Designing a minibinder for a response regulator receiver domain

The site on this bacterial response regulator receiver domain posed a problem of mixed chemistry. A phenylalanine and two leucines sat on a helical surface alongside an arginine and several glutamates. Oily side chains favor being covered, while charged ones pay a price for leaving water, and a binder had to accommodate both within a small area.

Target sequence: MTTAQTVLIVEDEFLIRLSACETFTEAGFVVLQAESGEQAVEILSDDSQIDVVFTDIRLGGALTGWDVAEEARIKRPDVRVIYASGNAIDPTRNVSGSQFFGKPYDPEVIVDACRRPAAR

Starting binder, 88 residues: HEKTFRLIITDDELIIYAEDGRELLRLERELFKPAVEALGVKPEDLVMTRQELRAFAKMMIRQAKQHLPKEKYEEVKKAFEKVLAEIQ

Predicted complex (target, then binder):
Amino acid sequence: MTTAQTVLIVEDEFLIRLSACETFTEAGFVVLQAESGEQAVEILSDDSQIDVVFTDIRLGGALTGWDVAEEARIKRPDVRVIYASGNAIDPTRNVSGSQFFGKPYDPEVIVDACRRPAAR
Amino acid sequence: HEKTFRLIITDDELIIYAEDGRELLRLERELFKPAVEALGVKPEDLVMTRQELRAFAKMMIRQAKQHLPKEKYEEVKKAFEKVLAEIQ
């Protein structure tokens, strides 16, 4: 048995966030959720264990998924980062070793990506 | 054509309708409000797929367990389990 991973899911659209949270929960993850970049950064500000950050890039508020990922790596330099995007992405904004998935995505595919070793 | 479901959340009621207009579930404020707030849902009128309704029902049950007294939790759980059985 492996230790359960903790995922922070950051998504401002309720039905999308709900589907992702349910899928990760059923897959055995401990799920934290945020509806905005600001809420995500607040969660990341403490020292709790977070193994994966799964974030939409556009989040409706002042902070983006780029900002969320950068914040996560301050205290958690090896955290896995996965972005969801509907638009073309400039790779120079993404944190090192991160992955991208296009919207609409299948949450099961994202879960599967979290179970593979991180690329180096 | 995939079946759809309508979720209506007002200040006082949470209601789910089947596509044909049949009422699948109705909850009063004290039963749904703590769970809805925990999920970050605001008053809404949404159309959902079957899978979205299934996810909503399961997450509502989980949040009700965490945020309601046992008696009220069981009432919410029973209501959503009936919906889950009907739409499976």

All structures and outcomes here were computed, and none was tested in the laboratory.

At the start, binder residues V41, L46, M48, E52 and F56 lay against the target's F14 and L15. The binder's second helix also covered target L18, E22 and T25, with salt bridges from its K58 and R62 to E22 and E26. Each variant was made from the best design so far, called the reference, and compared with it. All substitutions were in the binder, and the starting design was the first reference.

1. M to L at position 48, with K to R at position 58, was computed to be unfavorable. In the reference, M48 reached from a strand to the target's L15, and K58 paired with the target's E22. Both substitutions kept the general chemistry but changed the shape, which may have mattered. The variant could not be placed reliably on the target, so its contacts were unknown.

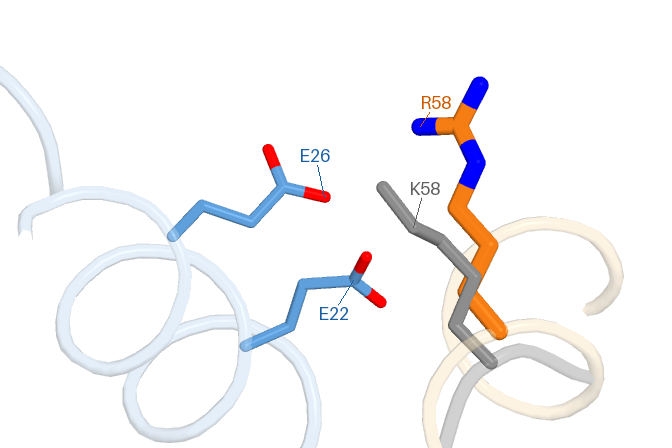
K to R at position 58 near target E22 and E26, with the old side chain in gray, the new one in orange and target residues in blue. Only one of the repeated predictions is pictured each time, with dashes for its possible hydrogen bonds; the discussion ignores those that don't recur across predictions.

2. With E to Q at position 52 and R to Q at position 62, predicted affinity decreased. Both sat on the second helix, where E52 had rested against target L15 and R62 had touched T25 while pairing with E26. Glutamine has no charge to sustain that salt bridge, a possible cost, although no dependable pose emerged to confirm it.

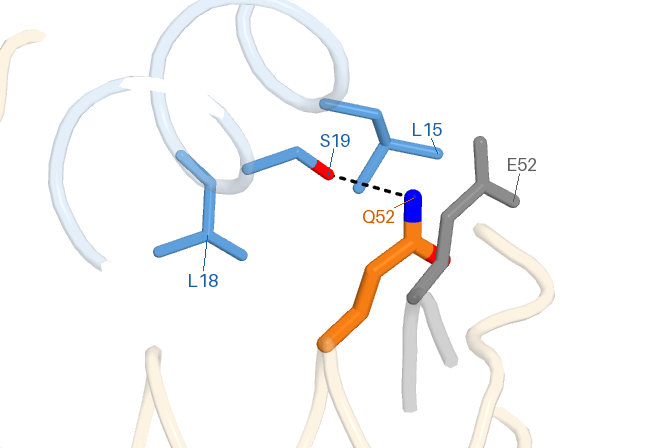
E to Q at position 52, with target L15, L18 and S19.

3. Q to L at position 51 and E to K at position 52 produced a large decrease in predicted affinity. Q51 had no consistent target contact, whereas E52 adjoined the target's L15. Lysine might have seemed a good match for an acidic site, but the binding geometry became uncertain, leaving the loss unexplained.

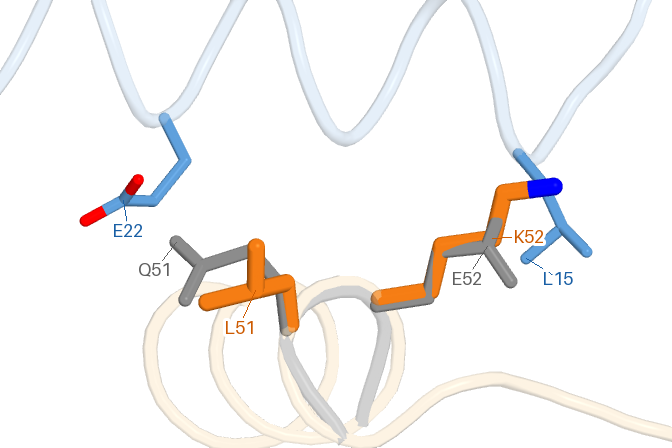
Q to L at position 51 and E to K at position 52, laid onto the reference pose near target L15 and E22.

4. Combining L to D at position 39 with K to Y at position 58 was computed to be unfavorable. L39, in the first helix, had made a backbone hydrogen bond to target R17, and K58 a salt bridge to E22. Tyrosine gave up the positive charge, and aspartate is a poor helix former. Either could have hurt, but the modelled complex was too uncertain to tell.

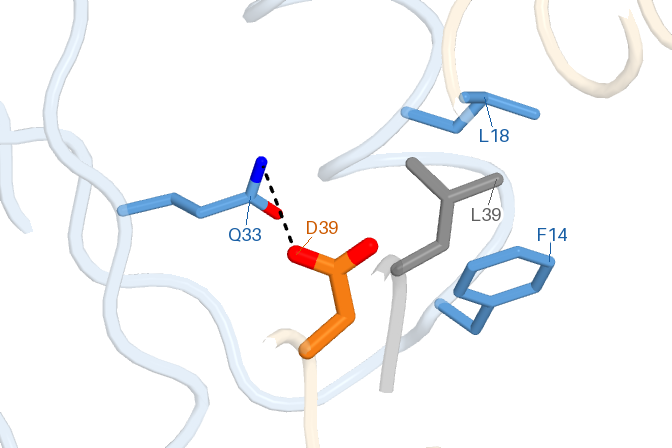
L to D at position 39, with target F14, L18 and Q33.

5. Predicted affinity increased with L to I at position 46 and T to D at position 49. On its strand, L46 had touched only target L15, while I46 touched both F14 and L15. Isoleucine branches close to the backbone and suits strands, so it plausibly fitted this nonpolar pair better. Loop position 49 had no lasting target contact before or after, though an indirect contribution remained possible. Both substitutions were carried forward in the new reference.

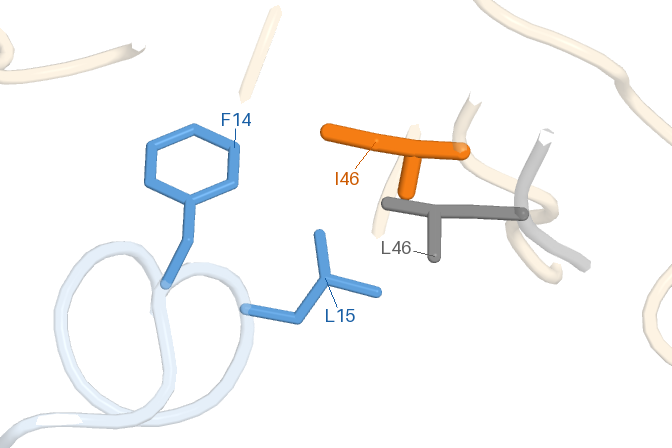
L to I at position 46, beside target F14 and L15.

6. K to P at position 42, together with F to M at position 80, gave a large increase in predicted affinity. In the loop, K42 had formed a salt bridge with target E35, and P42 instead lay against F14. Binder M59 also gained a contact with target C21. Proline stacks well on aromatic rings and restricts a loop's motion, which may have outweighed the lost charge pair. Position 80, in the third helix, stayed out of regular contact with the target, and its share was not isolated. This variant became the reference.

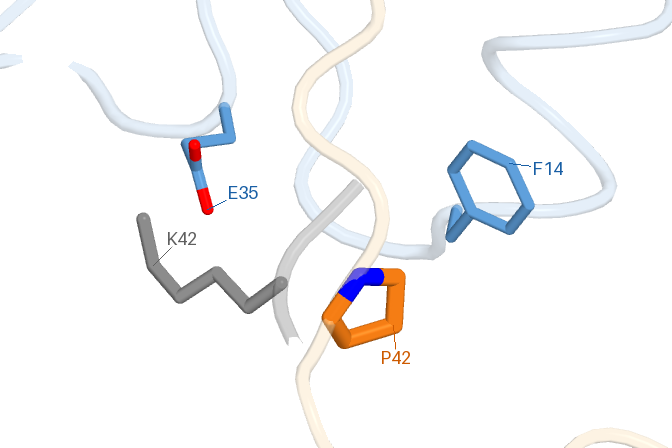
K to P at position 42, with target F14 and E35.

7. L to S at position 39 and G to E at position 40 were computed to be strongly unfavorable. L39 had by now only grazed target F14, R17 and Q33, and the backbone bond to R17 came from G40. In the variant, S39 took over that bond, E40 hydrogen bonded to Q33, and binder K58 and R62 formed salt bridges with E26 and E22. However, binder A38 lost its backbone bond to Q33, V41 left F14, and M59 left C21. The new polar contacts apparently did not make up for the disturbed fit.

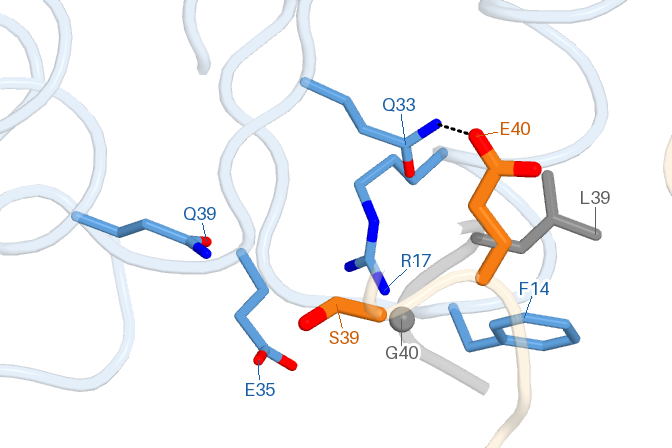
L to S at position 39 and G to E at position 40, with target F14, R17, Q33 and E35.

8. Predicted affinity fell sharply with F to Y at position 5 and P to K at position 42. Neither residue at position 5, in the first strand, engaged the target consistently. The restored lysine gave up proline's contact with target F14 and only brushed E35. This supported a role for proline, although the tyrosine could have affected the binder's own fold.

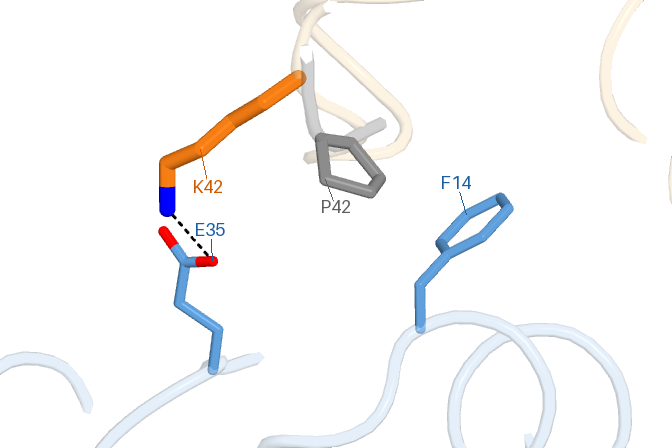
P to K at position 42, with target F14 and E35.

9. The pairing of M to F at position 48 and K to T at position 58 was computed to be very unfavorable. M48 had lain against target L15, while K58 made only glancing contact with E22 and E26. A rigid ring may not fit where flexible methionine did, and threonine tends to weaken helices. With no trustworthy pose, both explanations remained tentative.

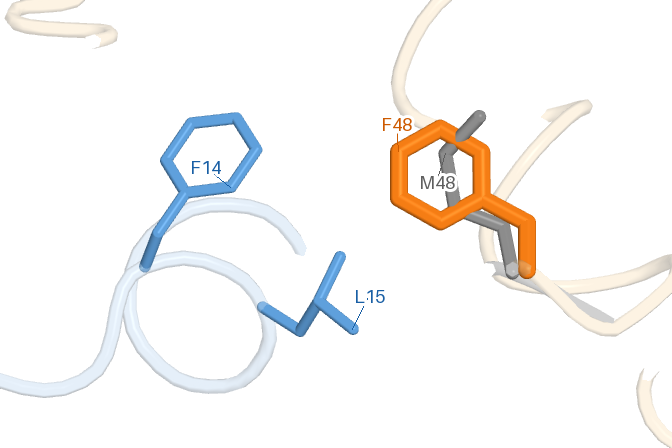
M to F at position 48, laid onto the reference pose beside target F14 and L15.

10. M to S at position 48 and R to K at position 62 brought a steep decrease in predicted affinity. Serine was probably too short and polar to cover target L15 as methionine had. Lysine kept the charge of R62 but lacked the broad, flat end that may have suited its contact with target T25. The variant's position on the target was unresolved.

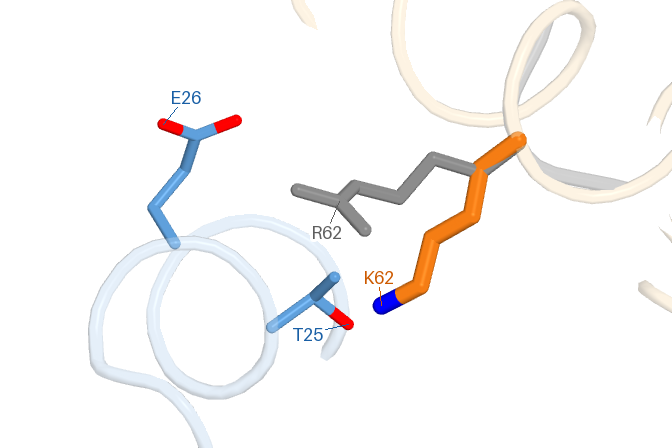
R to K at position 62, laid onto the reference pose near target T25 and E26.

11. With L to Q at position 39 and M to Y at position 59, predicted affinity decreased greatly. L39 had been marginal at the interface, but M59 had reached from the second helix to target L18, C21 and E22. A bulky tyrosine might not follow that surface as closely, although no reliable complex was available to show a clash.

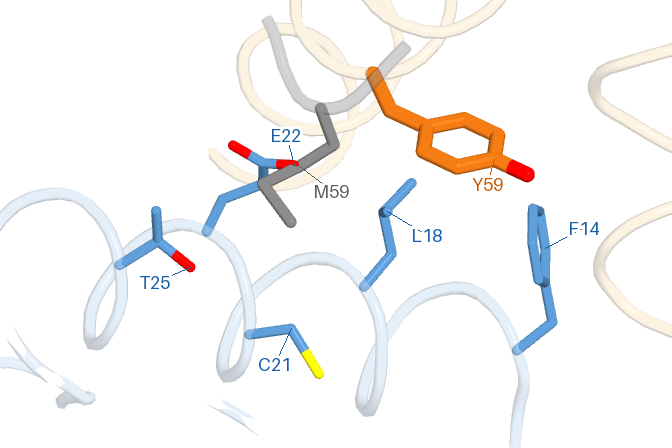
M to Y at position 59, with target F14, L18, C21, E22 and T25.

12. P to K at position 42, this time with R to E at position 50, was computed to be highly unfavorable. Again the contact with target F14 gave way to a faint one with E35, and binder M59 also lost C21. Position 50, in the second helix, had no persistent target contact with either charge. Two large losses with different partners now pointed to the removal of proline as the likely common cause.

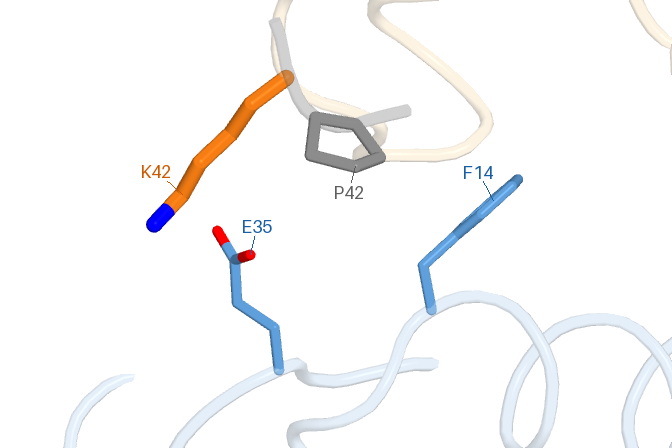
P to K at position 42, shown with target F14 and E35.

13. A large decrease in predicted affinity followed F to V at position 56 and K to N at position 58. F56 had covered target L18, and K58 had sat loosely near E22 and E26. Valine offers much less nonpolar surface, and both new residues are weaker helix formers, so the second helix may have suffered in fit or stability. No clear binding mode was found.

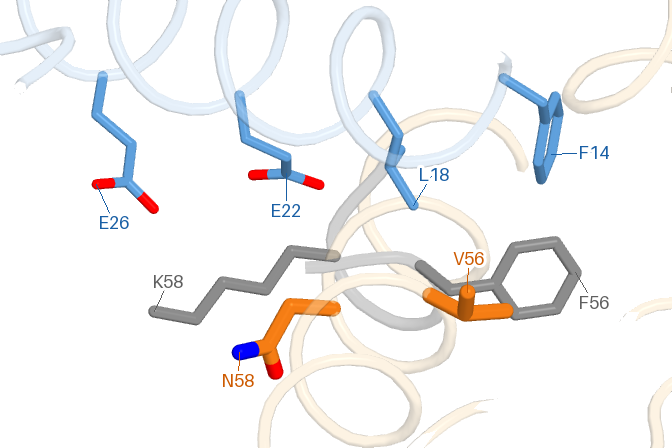
F to V at position 56 and K to N at position 58, with target F14, L18, E22 and E26.

14. V to D at position 41 and P to Y at position 42 were computed to be strongly unfavorable. Both original loop residues had touched target F14. Y42 still did, but D41 made a backbone hydrogen bond to target E35, bringing two negative charges close together. Binder L39 gained contacts with F14 and L18, and P43 with F14, while I46 lost F14 and the backbone bonds from A38 to Q33 and G40 to R17 disappeared. Repulsion and a shifted fit probably outweighed the added packing.

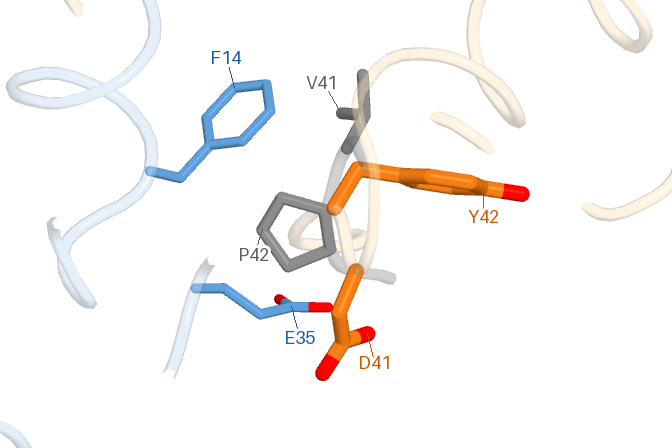
V to D at position 41 and P to Y at position 42 near target F14 and E35, with the reference binder laid onto the new pose.

15. Predicted affinity dropped steeply with G to V at position 40 and M to S at position 48. G40 had bonded through its backbone to target R17, and glycine can adopt loop shapes that valine resists. Serine again removed most of the side chain that had met target L15. The pose was uncertain, and the two effects could not be separated.

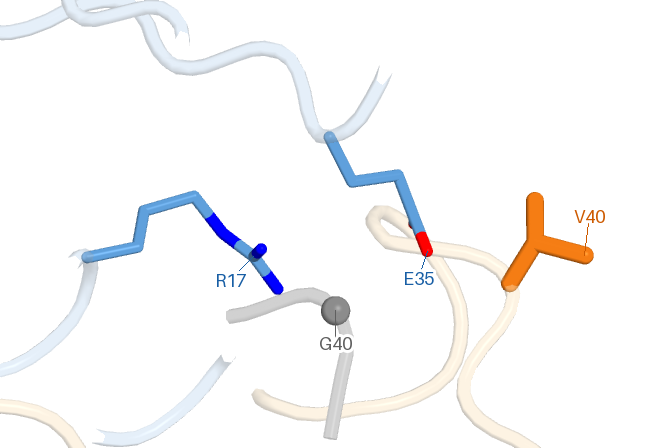
G to V at position 40, laid onto the reference pose near target R17 and E35.

16. I to P at position 46, with M to E at position 48, was computed to be very unfavorable. Between them, these strand residues had covered target F14 and L15. Proline can disrupt a strand's hydrogen bonding, and glutamate would put a charge against a nonpolar surface. Both were plausible costs, though the variant gave no convincing complex.

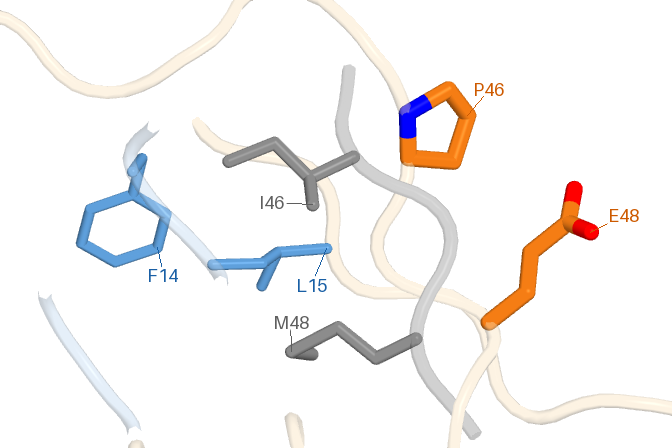
I to P at position 46 and M to E at position 48, laid onto the reference pose beside target F14 and L15.

The best design overall was variant 6, which carried P42, I46, D49 and M80. Its interface was modelled with confidence, and its predicted affinity was far higher than that of the starting design.

Final binder: HEKTFRLIITDDELIIYAEDGRELLRLERELFKPAVEALGVPPEDIVMDRQELRAFAKMMIRQAKQHLPKEKYEEVKKAMEKVLAEIQ

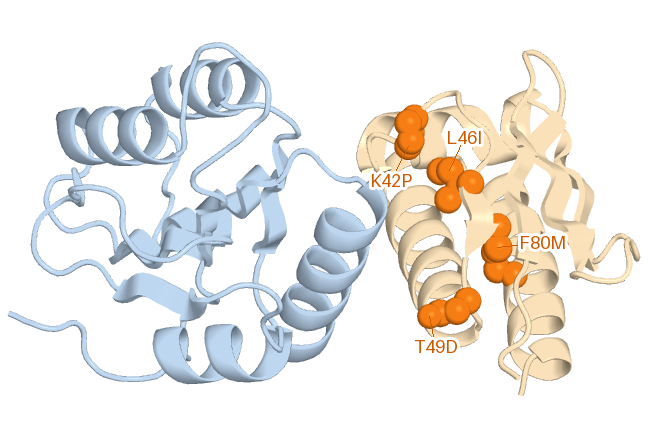
The final complex, with the target in pale blue, the binder in pale orange and side chains that differ from the start as orange spheres.

The predictions favored close, largely nonpolar coverage of the target's F14, L15 and L18. On the binder, that meant compact V41 and P42 against F14, branched I46 across F14 and L15, flexible M48 beside E52 on L15, and aromatic F56 on L18. Small A55 and flexible M59 extended the coverage toward target E22, with M59 also reaching C21 and the long R62 resting on T25. At the edge, binder A38 and G40 made backbone bonds to target Q33 and R17.

The predictions disfavored lysine in place of P42, an acid at position 41 near target E35, and added polar contacts that came at the expense of packing. Every variant that replaced G40, M48, E52, F56, K58, M59 or R62 also fared worse, although substitutions always came in pairs, so none of these was shown to be essential alone. Overall, the models favored a snug fit around the target's hydrophobic residues over extra salt bridges to its glutamates.